# Nanobody designs against bacterial cytokinin riboside 5'-monophosphate phosphoribohydrolase

Target sequence: MDQQYLIDEMKVQESWRIFRIMAEFVEGFEVLSRIPPAVSIFGSTRTRRSDEDYQKAEQTARKLAREGYAIVTGGGPGIMEAANKGAMEEGGVSVGINIDLPEEQKPNQYIGTYLAFRYFFVRKMMFVKYAVAFVIFPGGFGTLDEFFEPIQLIQTHKIKPFPVILVGKDYWKGLREWIEGVLLAQGKISPPDISLFHIVEEPDEVVRLIKESSGKTSHP

Starting nanobody, numbered sequentially along the chain: QVQLQESGGGLVQAGGSLRLSCAASERLDDDYAVGWFRQAPGREREFLAQIRLEDNNTYYAESVKDRTTISRDNAKNTVYLEMNNLNADDTGIYFCAANIILRPGGKPGERYWGQGTQVTVSS

Here is the predicted structure of the unmutated complex.
């Protein structure tokens, strides 16, 4: 338990930790600046291979890899495994950005390019910096964290806009209703902010949205 | 452009082995991965194995990993696929493909395909 609260336990050696943080940034930049344009895919770690969401994530990643995009996940099980599997079994670029902690999940078996980070904020930045899209399957709080980060950065003009795509209309209906019925209705966001994300059902819709945003066939 | 040529196909008896070659017309640099695929009549192309030229890291599709080996000869610009214990389901056209896996500059990666070589497994 105590070993997993690194943020709360950064004390006496904080100045030396700066060098470790810099080394993680360097490694991330060295590896990720060299991959094809990346699509980051997130979702539940609990999703089983027999679940429809697993199959859709695998198909989505396969289709994107077929189009030449790199697939980036957090490297764990469930949706992340499905996405890495789809990319690898299409012969594409499959990236796992794992957490480097003793009691964390092991990397799934479908990662071709592996990174591991001790510092969560370095890892979170890497998901966004090299992404041309986020694709988000049903999941828990970690999945919501990954959804809201690019949304906030795009809303406040801190990064160049890219598609943020939620997959599963029924699963995400409640979130959309809450955003519209509470955040928008109470003036906490503006009407254009509803367009910061998309909700779709099928893998082909994901691929279409991503290709449309990348300038498509107009770039030789 | 890089051209890929498969060879080593033909008729094989069930339980036998095959060794396919994928020769490149010029040396592929370390930015490439070379993979093998196959396509049975009426079915979609299926991934089999891949080798990264930078570090020779290999990956095998789960359905064939226990009987398949991918390897490389840098001097000959050739990647090989060896597969044992063949059965009738292994019949199809086998393709090699090279794709750029390291691409600074923001464009999606490109993939180059060979012409394919027929493998027929008699049962």
């Amino acid at each position: 338990m105590d070993q997993q609260y690194l943020i709360d336990e950064m004390k006496v050696q904080e100045s030396w930790r700066i060098f470790r943080i810099m080394a993680e940034f360097v490694e991330g930049f060295e590896v990720l600046s060299r991959i094809p344009p990346a699509v980051s895919i997130f979702g539940s770690t609990r999703t089983r291979r027999s679940d429809e969401d697993y199959q859709k994530a695998e198909q989505t990643a396969r289709k994107l890899a077929r189009e030449g995009y790199a697939i980036v996940t957090g490297g764990g099980p469930g949706i992340m495994e499905a996405a890495n599997k789809g990319a690898m079994e299409e012969g594409g670029v499959s990236v796992g950005i794992n957490i480097d902690l003793p009691e964390e999940q092991k990397p799934n078996q479908y990662i071709g390019t592996y990174l591991a980070f001790r510092y969560f904020f370095v890892r979170k930045m890497m998901f966004v910096k090299y992404a041309v899209a986020f694709v988000i399957f049903p999941g828990g709080f970690g999945t919501l964290d990954e959804f809201f980060e690019p949304i906030q950065l795009i809303q406040t003009h801190k990064i160049k806009p890219f598609p943020v795509i939620l997959v599963g209309k029924d699963y995400w209906k409640g979130l959309r209703e809450w955003i519209e019925g509470v955040l928008l209705a109470q003036g906490k966001i503006s009407p254009p902010d509803i367009s910061l994300f998309h909700i779709v059902e099928e893998p082909d819709e994901v691929v279409r949205l991503i290709k449309e945003s990348s300038g498509k066939t107009s770039h030789p | 452009q890089v051209q890929l040529q498969e060879s080593g196909g033909g008729l094989v008896q069930a339980g036998g082995s095959l060794r396919l070659s994928c020769a490149a017309s010029e040396r592929l640099d370390d930015d490439y991965a070379v993979g093998w695929f196959r396509q049975a009549p009426g079915r979609e192309r299926e991934f089999l194995a891949q080798i990264r030229l930078e570090d020779n890291n290999t990956y095998y599709a789960e359905s064939v990993k226990d009987r398949t080996t991918i390897s490389r000869d840098n001097a000959k610009n050739t990647v090989y696929l060896e597969m044992n214990n063949l059965n009738a389901d292994d019949t199809g056209i086998y393709f090699c493909a090279a794709n750029i896996i390291l691409r600074p500059g923001g464009k999606p990666g490109e993939r180059y395909w060979g012409q394919g070589t027929q493998v027929t497994v008699s049962s």

All structures and binding outcomes here are computational estimates, and none has been measured.

## 1. Q50K/G109Q

With Q50K/G109Q, predicted binding comes out far weaker than for the starting nanobody, which remains the template (the best design so far). In the template, Q50 in CDR2 rests against target G91, and G109 in CDR3 makes a backbone-to-backbone hydrogen bond with target G68. Longer side chains may crowd these close approaches, but the variant has no reliable pose and neither swap can be singled out.

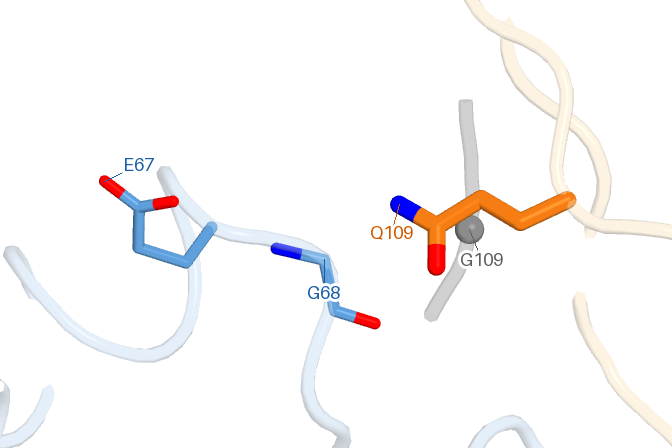
G109Q overlaid on the template's pose near target E67 and G68, with the old side chain gray, the new one orange and target residues blue. Throughout, dashed lines are the polar contacts of just the one model drawn; the text counts only contacts that most of the models share.

## 2. E54D/N99Q/P108V

E54D/N99Q/P108V brings a large predicted loss in complex formation. The template's E54 forms a salt bridge with target R34, its N99 hydrogen-bonds to the backbone of target G91, and its P108 lies against target G68 and Y69. A shorter acid, a longer amide or the loss of proline's rigidity could each interfere, but the new contacts are too uncertain to tell.

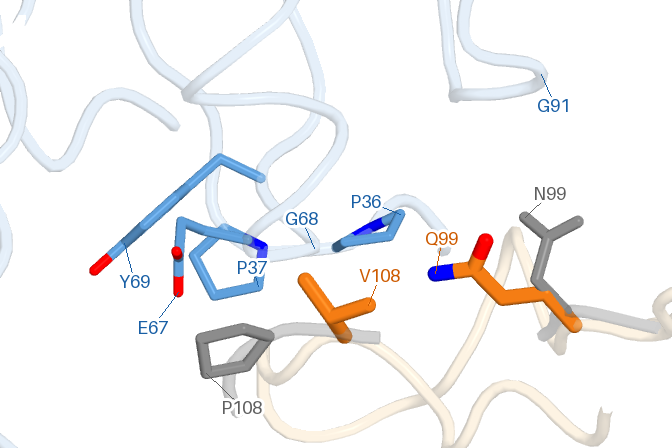
P108V and N99Q overlaid on the template's pose, with target P36, P37, G68, Y69 and G91.

## 3. G109A

Variant G109A has far lower predicted affinity than the template. It cannot be placed confidently, so the fate of the backbone bond to target G68 is unknown. Alanine adds only a methyl group, which suggests that this version of CDR3 needs glycine's small size or flexibility.

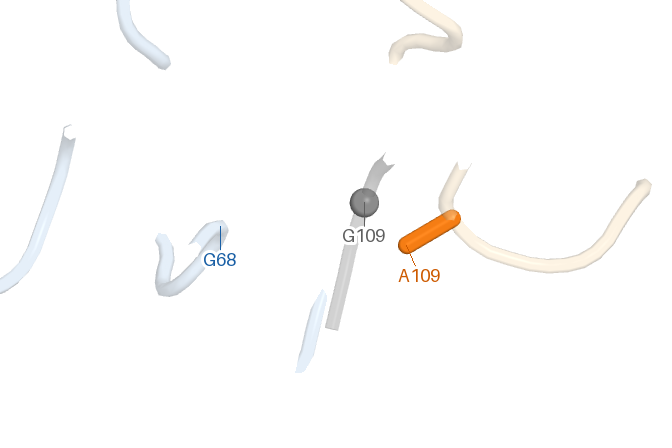
G109A overlaid on the template's pose beside target G68.

## 4. R103S/G106L

With R103S/G106L, modelled binding suffers badly. In the template, R103 pairs its backbone with that of target R34, while G106 only grazes target P37. Serine could in principle keep the backbone bond, and leucine might restrict the loop, but no dependable pose emerges to test either idea.

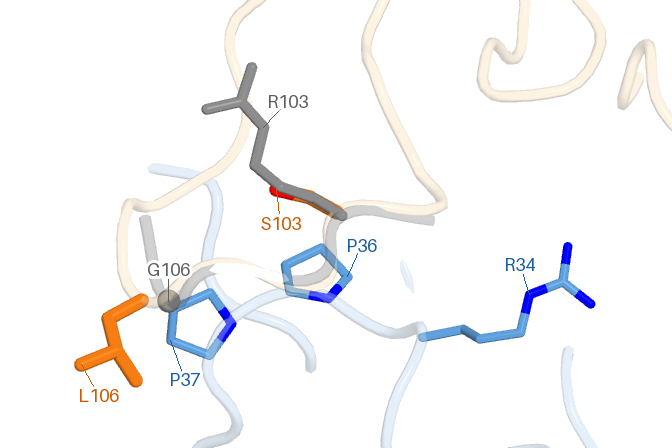
R103S and G106L with target R34, P36 and P37.

## 5. R52L

With R52L, predicted binding comes out far weaker than for the template. Binder R52 in CDR2 hydrogen-bonds to the backbone of target G112. A leucine side chain cannot make that bond, which may be why the variant finds no convincing position on the target.

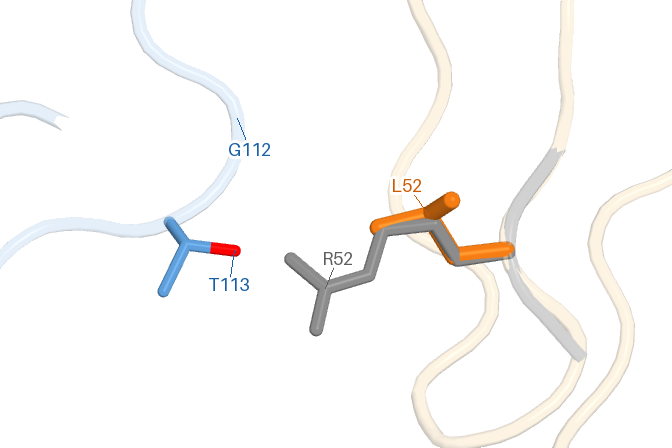
R52L overlaid on the template's pose near target G112 and T113.

## 6. Q50S/Y59M/I101F

The computed consequence of Q50S/Y59M/I101F is a large loss of binding. The template's Y59 lies against target M88, E89 and Y110 and hydrogen-bonds to that glutamate, while its Q50 and I101 meet target G91 and V93, respectively. Methionine lacks tyrosine's ring and hydroxyl, but with three swaps and no trustworthy pose, the cause stays open.

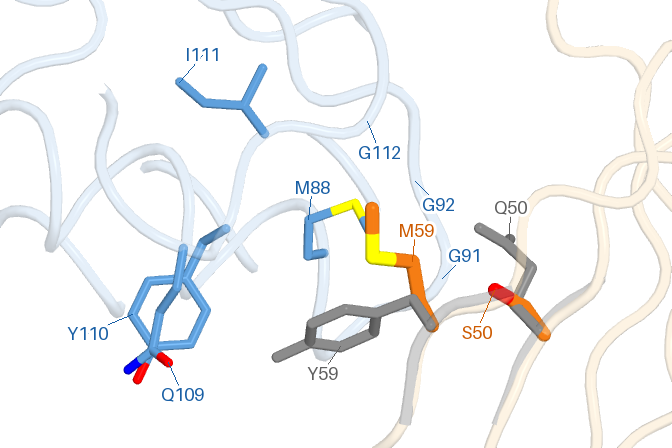
Y59M and Q50S overlaid on the template's pose, with target M88, G91, Y110 and G112.

## 7. L102F/R103T/E110K

Variant L102F/R103T/E110K has higher predicted affinity and becomes the template. Binder F102 sits against target R34 as leucine did, and T103 keeps the backbone bond to the same residue. Binder position 110 has no steady contact before or after, and P108 loses touch with target G68 and Y69.

An aromatic ring can pack well against arginine, and removing binder R103 may ease repulsion near target R34. Neither effect is isolated, and the contacts alone do not explain the gain.

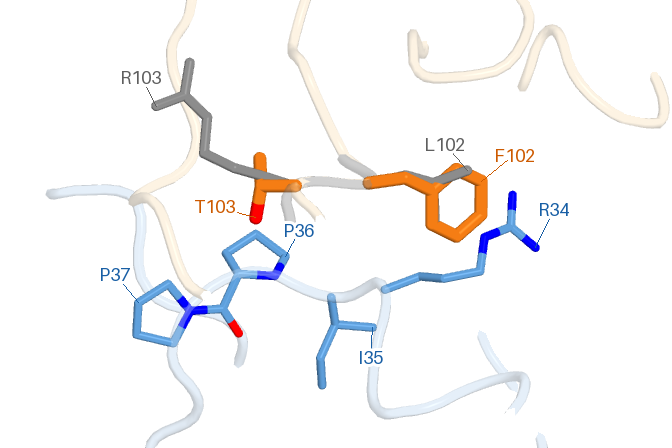
R103T and L102F with target R34, I35, P36 and P37.

## 8. I100E

With I100E, predicted binding improves, and the swap is carried forward. Both side chains merely brush target P36, but binder P108 now settles against target P37, G68 and Y69. The benefit may therefore be indirect, through the way CDR3 sits.

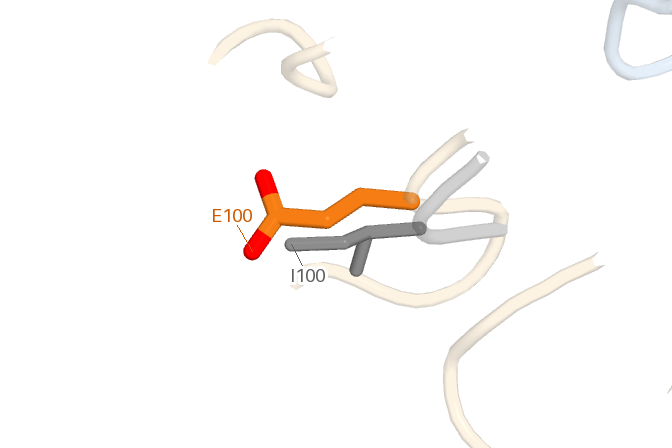
I100E, with no target residue close enough to be drawn.

## 9. R52L

With R52L in the updated template, predicted binding comes out weaker, so arginine stays. The bond to the backbone of target G112 disappears, and leucine finds no lasting contact. Binder Y59 gains contact with target G112 but loses target E89 and Y110. Losses in two backgrounds suggest that arginine's reach and hydrogen bonding help hold CDR2 in place.

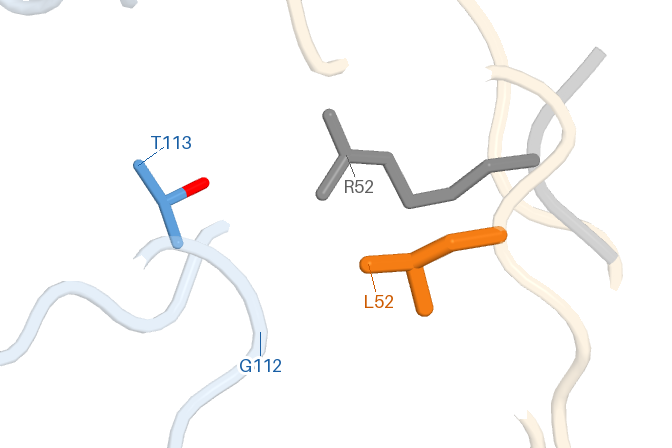
R52L with target G112 and T113.

## 10. N99Q/G109A

N99Q/G109A brings a predicted gain in complex formation and becomes the template. Binder A109 keeps the backbone bond to target G68 and adds packing against target P36 and G68. Binder Q99 gives up the hydrogen bond to target G91 and only skims that area.

Elsewhere, binder D31 gains a salt bridge with target R34, F102 reaches target I35, and R111 bonds to the backbone of target G91. Packing of binder I101 on target V93 and of binder P108 on target Y69 is lost. Both swaps appeared in earlier losses, G109A on its own, so their value seems to depend on each other or on the remodelled CDR3.

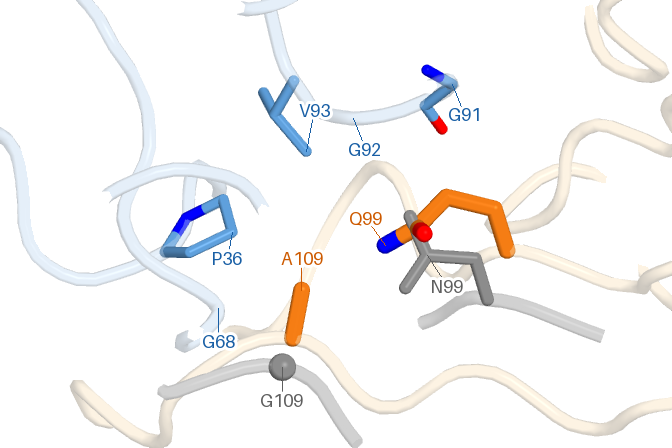
G109A and N99Q with target P36, G68, G91, G92 and V93.

## 11. R111Y

Variant R111Y has far lower predicted affinity than the template. Binder R111 forms a salt bridge with target E90 and hydrogen-bonds to the backbones of target E90 and G91. Tyrosine keeps only the E90 backbone bond. Binder D31 also loses its salt bridge, and binder R52 its bonds to target G112 and T113, suggesting that the charge pair steadies the wider interface.

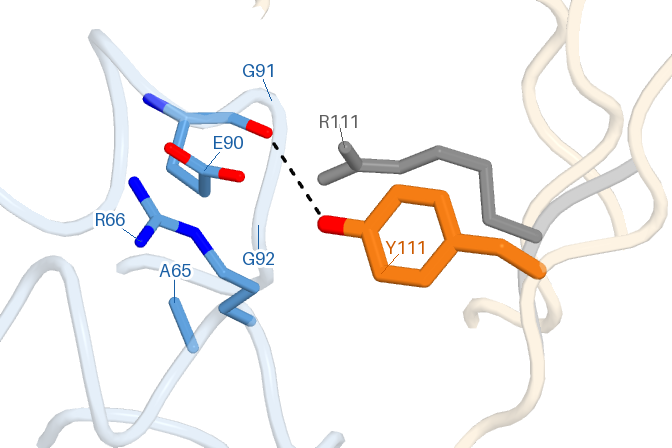
R111Y with target A65, R66, E90, G91 and G92.

## 12. Y59H/G106E

With Y59H/G106E, modelled binding suffers. Binder H59 rests on target M88 as tyrosine does in the template, and E106, like glycine, hardly reaches target P37. Binder I101 regains target V93, while F102 loses target I35. These small shifts do not clearly explain the loss or assign it to either swap.

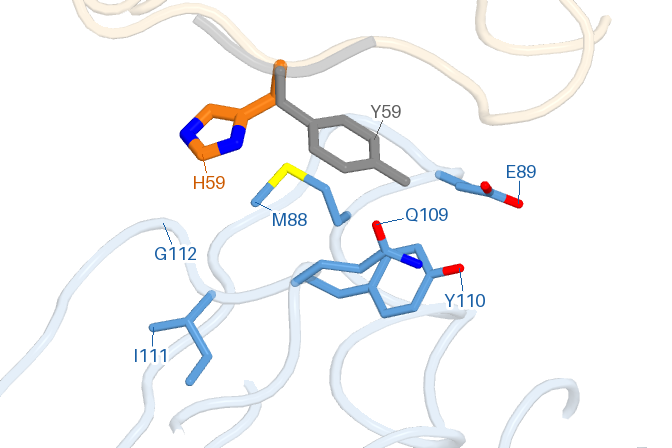
Y59H with target M88, E89, Y110 and G112.

## 13. T103L

With T103L, predicted binding comes out weaker than for the template. Leucine keeps both the backbone bond to target R34 and the packing against target P36, so the contacts offer no explanation. Threonine's smaller, polar, beta-branched side chain may better suit the loop's shape or exposure.

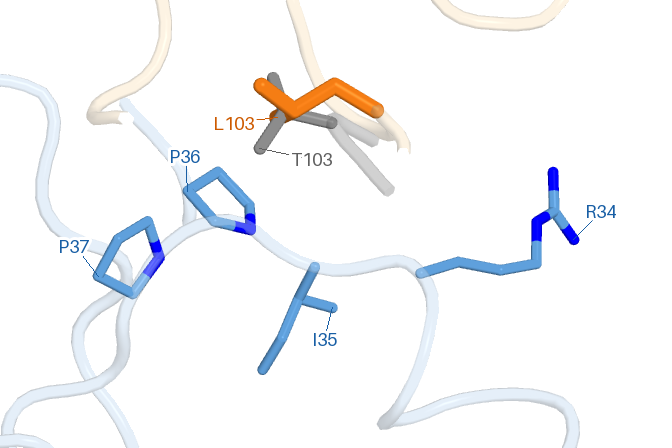
T103L with target R34, I35, P36 and P37.

## 14. G106A/A109K

The computed consequence of G106A/A109K is a loss of binding. Binder K109 only grazes target E67 and G68, giving up alanine's packing and backbone bond, while A106 makes glancing contacts. Binder D31, F37 and R52 lose contacts with target R34, E90 and T113, respectively, as framework residues F47 and E62 gain others. Lysine may be too long for this site, though its effect is not isolated.

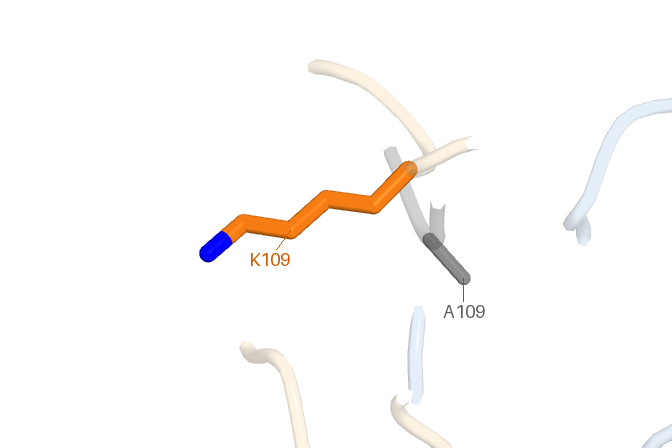
A109K with the template overlaid on the new pose and no target residue close enough to be drawn.

## 15. R52T/R111H

Variant R52T/R111H has far lower predicted affinity than the template. It replaces the arginines that hold target G112 and T113 on one side and target E90 and G91 on the other, and no reliable pose remains. Threonine is short and histidine mostly uncharged, so the result fits the earlier single swaps at these positions.

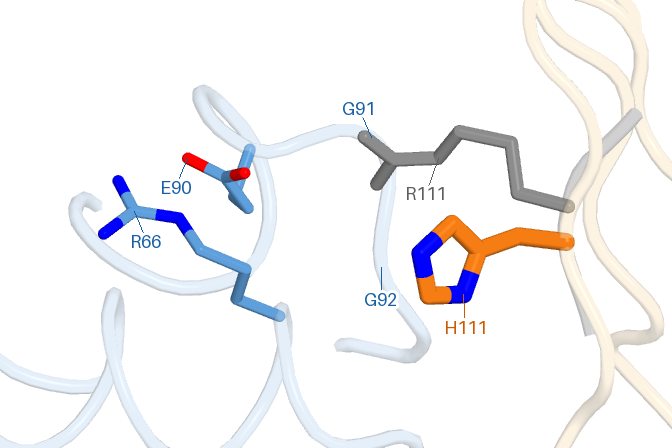
R111H with target R66, E90, G91 and G92.

## 16. Q50H/E100W/I101A

With Q50H/E100W/I101A, predicted binding suffers severely. The template's Q50 hydrogen-bonds to the backbone of target G91, while its E100 and I101 touch the target only lightly, both near V93. Histidine may miss that bond, and the size changes may reshape CDR3, but the pose is too uncertain to separate these possibilities.

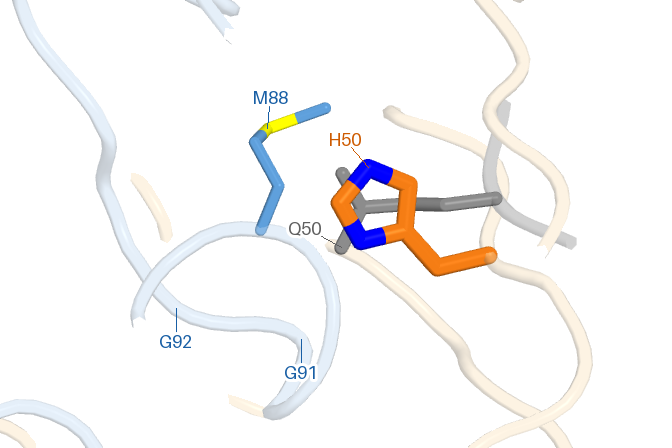
Q50H with target M88, G91 and G92.

## The final design and what the target favors

The best overall is design 10, which carries N99Q/I100E/L102F/R103T/G109A/E110K, all in CDR3. It is predicted to bind far better than the starting nanobody, with a confidently modelled interface.

Final sequence: QVQLQESGGGLVQAGGSLRLSCAASERLDDDYAVGWFRQAPGREREFLAQIRLEDNNTYYAESVKDRTTISRDNAKNTVYLEMNNLNADDTGIYFCAAQEIFTPGGKPAKRYWGQGTQVTVSS

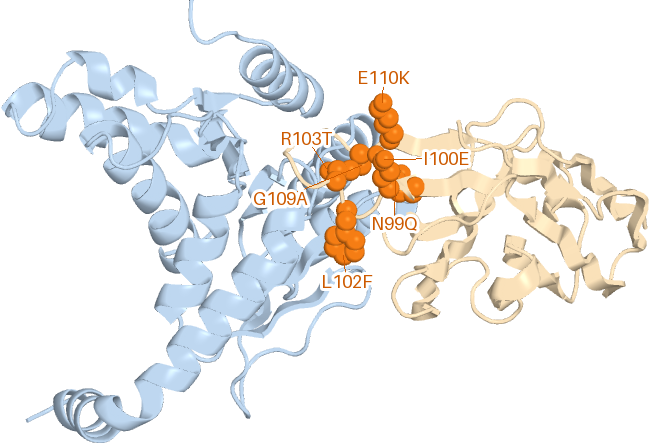
The final complex, with the target pale blue, the binder pale orange and the side chains that differ from the start as orange spheres.

The predictions favor a binder that hydrogen-bonds to exposed target backbone and pairs with nearby charges. Single swaps most clearly support arginine at binder position 111, for target E90 and G91, and at 52, for target G112 and T113. Binder Q50 adds a bond to target G91, while D31 and E62 pair with target R34 and R49. The binder's aromatic F37, F47 and Y59 cover target M88 to G91, although none is tested alone.

Along target R34 to P37 and at target G68, the predictions favor a closely fitting CDR3: phenylalanine at 102, threonine rather than leucine at 103, proline at 108 and a small residue at 109. Alanine is favored there only alongside the other CDR3 swaps. Glutamate is preferred to isoleucine at 100 despite making little contact.

The predictions argue against replacing binder R52 or R111 and against long side chains at 109. Every design that changes binder Q50, Y59 or G106 also fares worse, though always with other swaps present, so keeping those three is the cautious choice.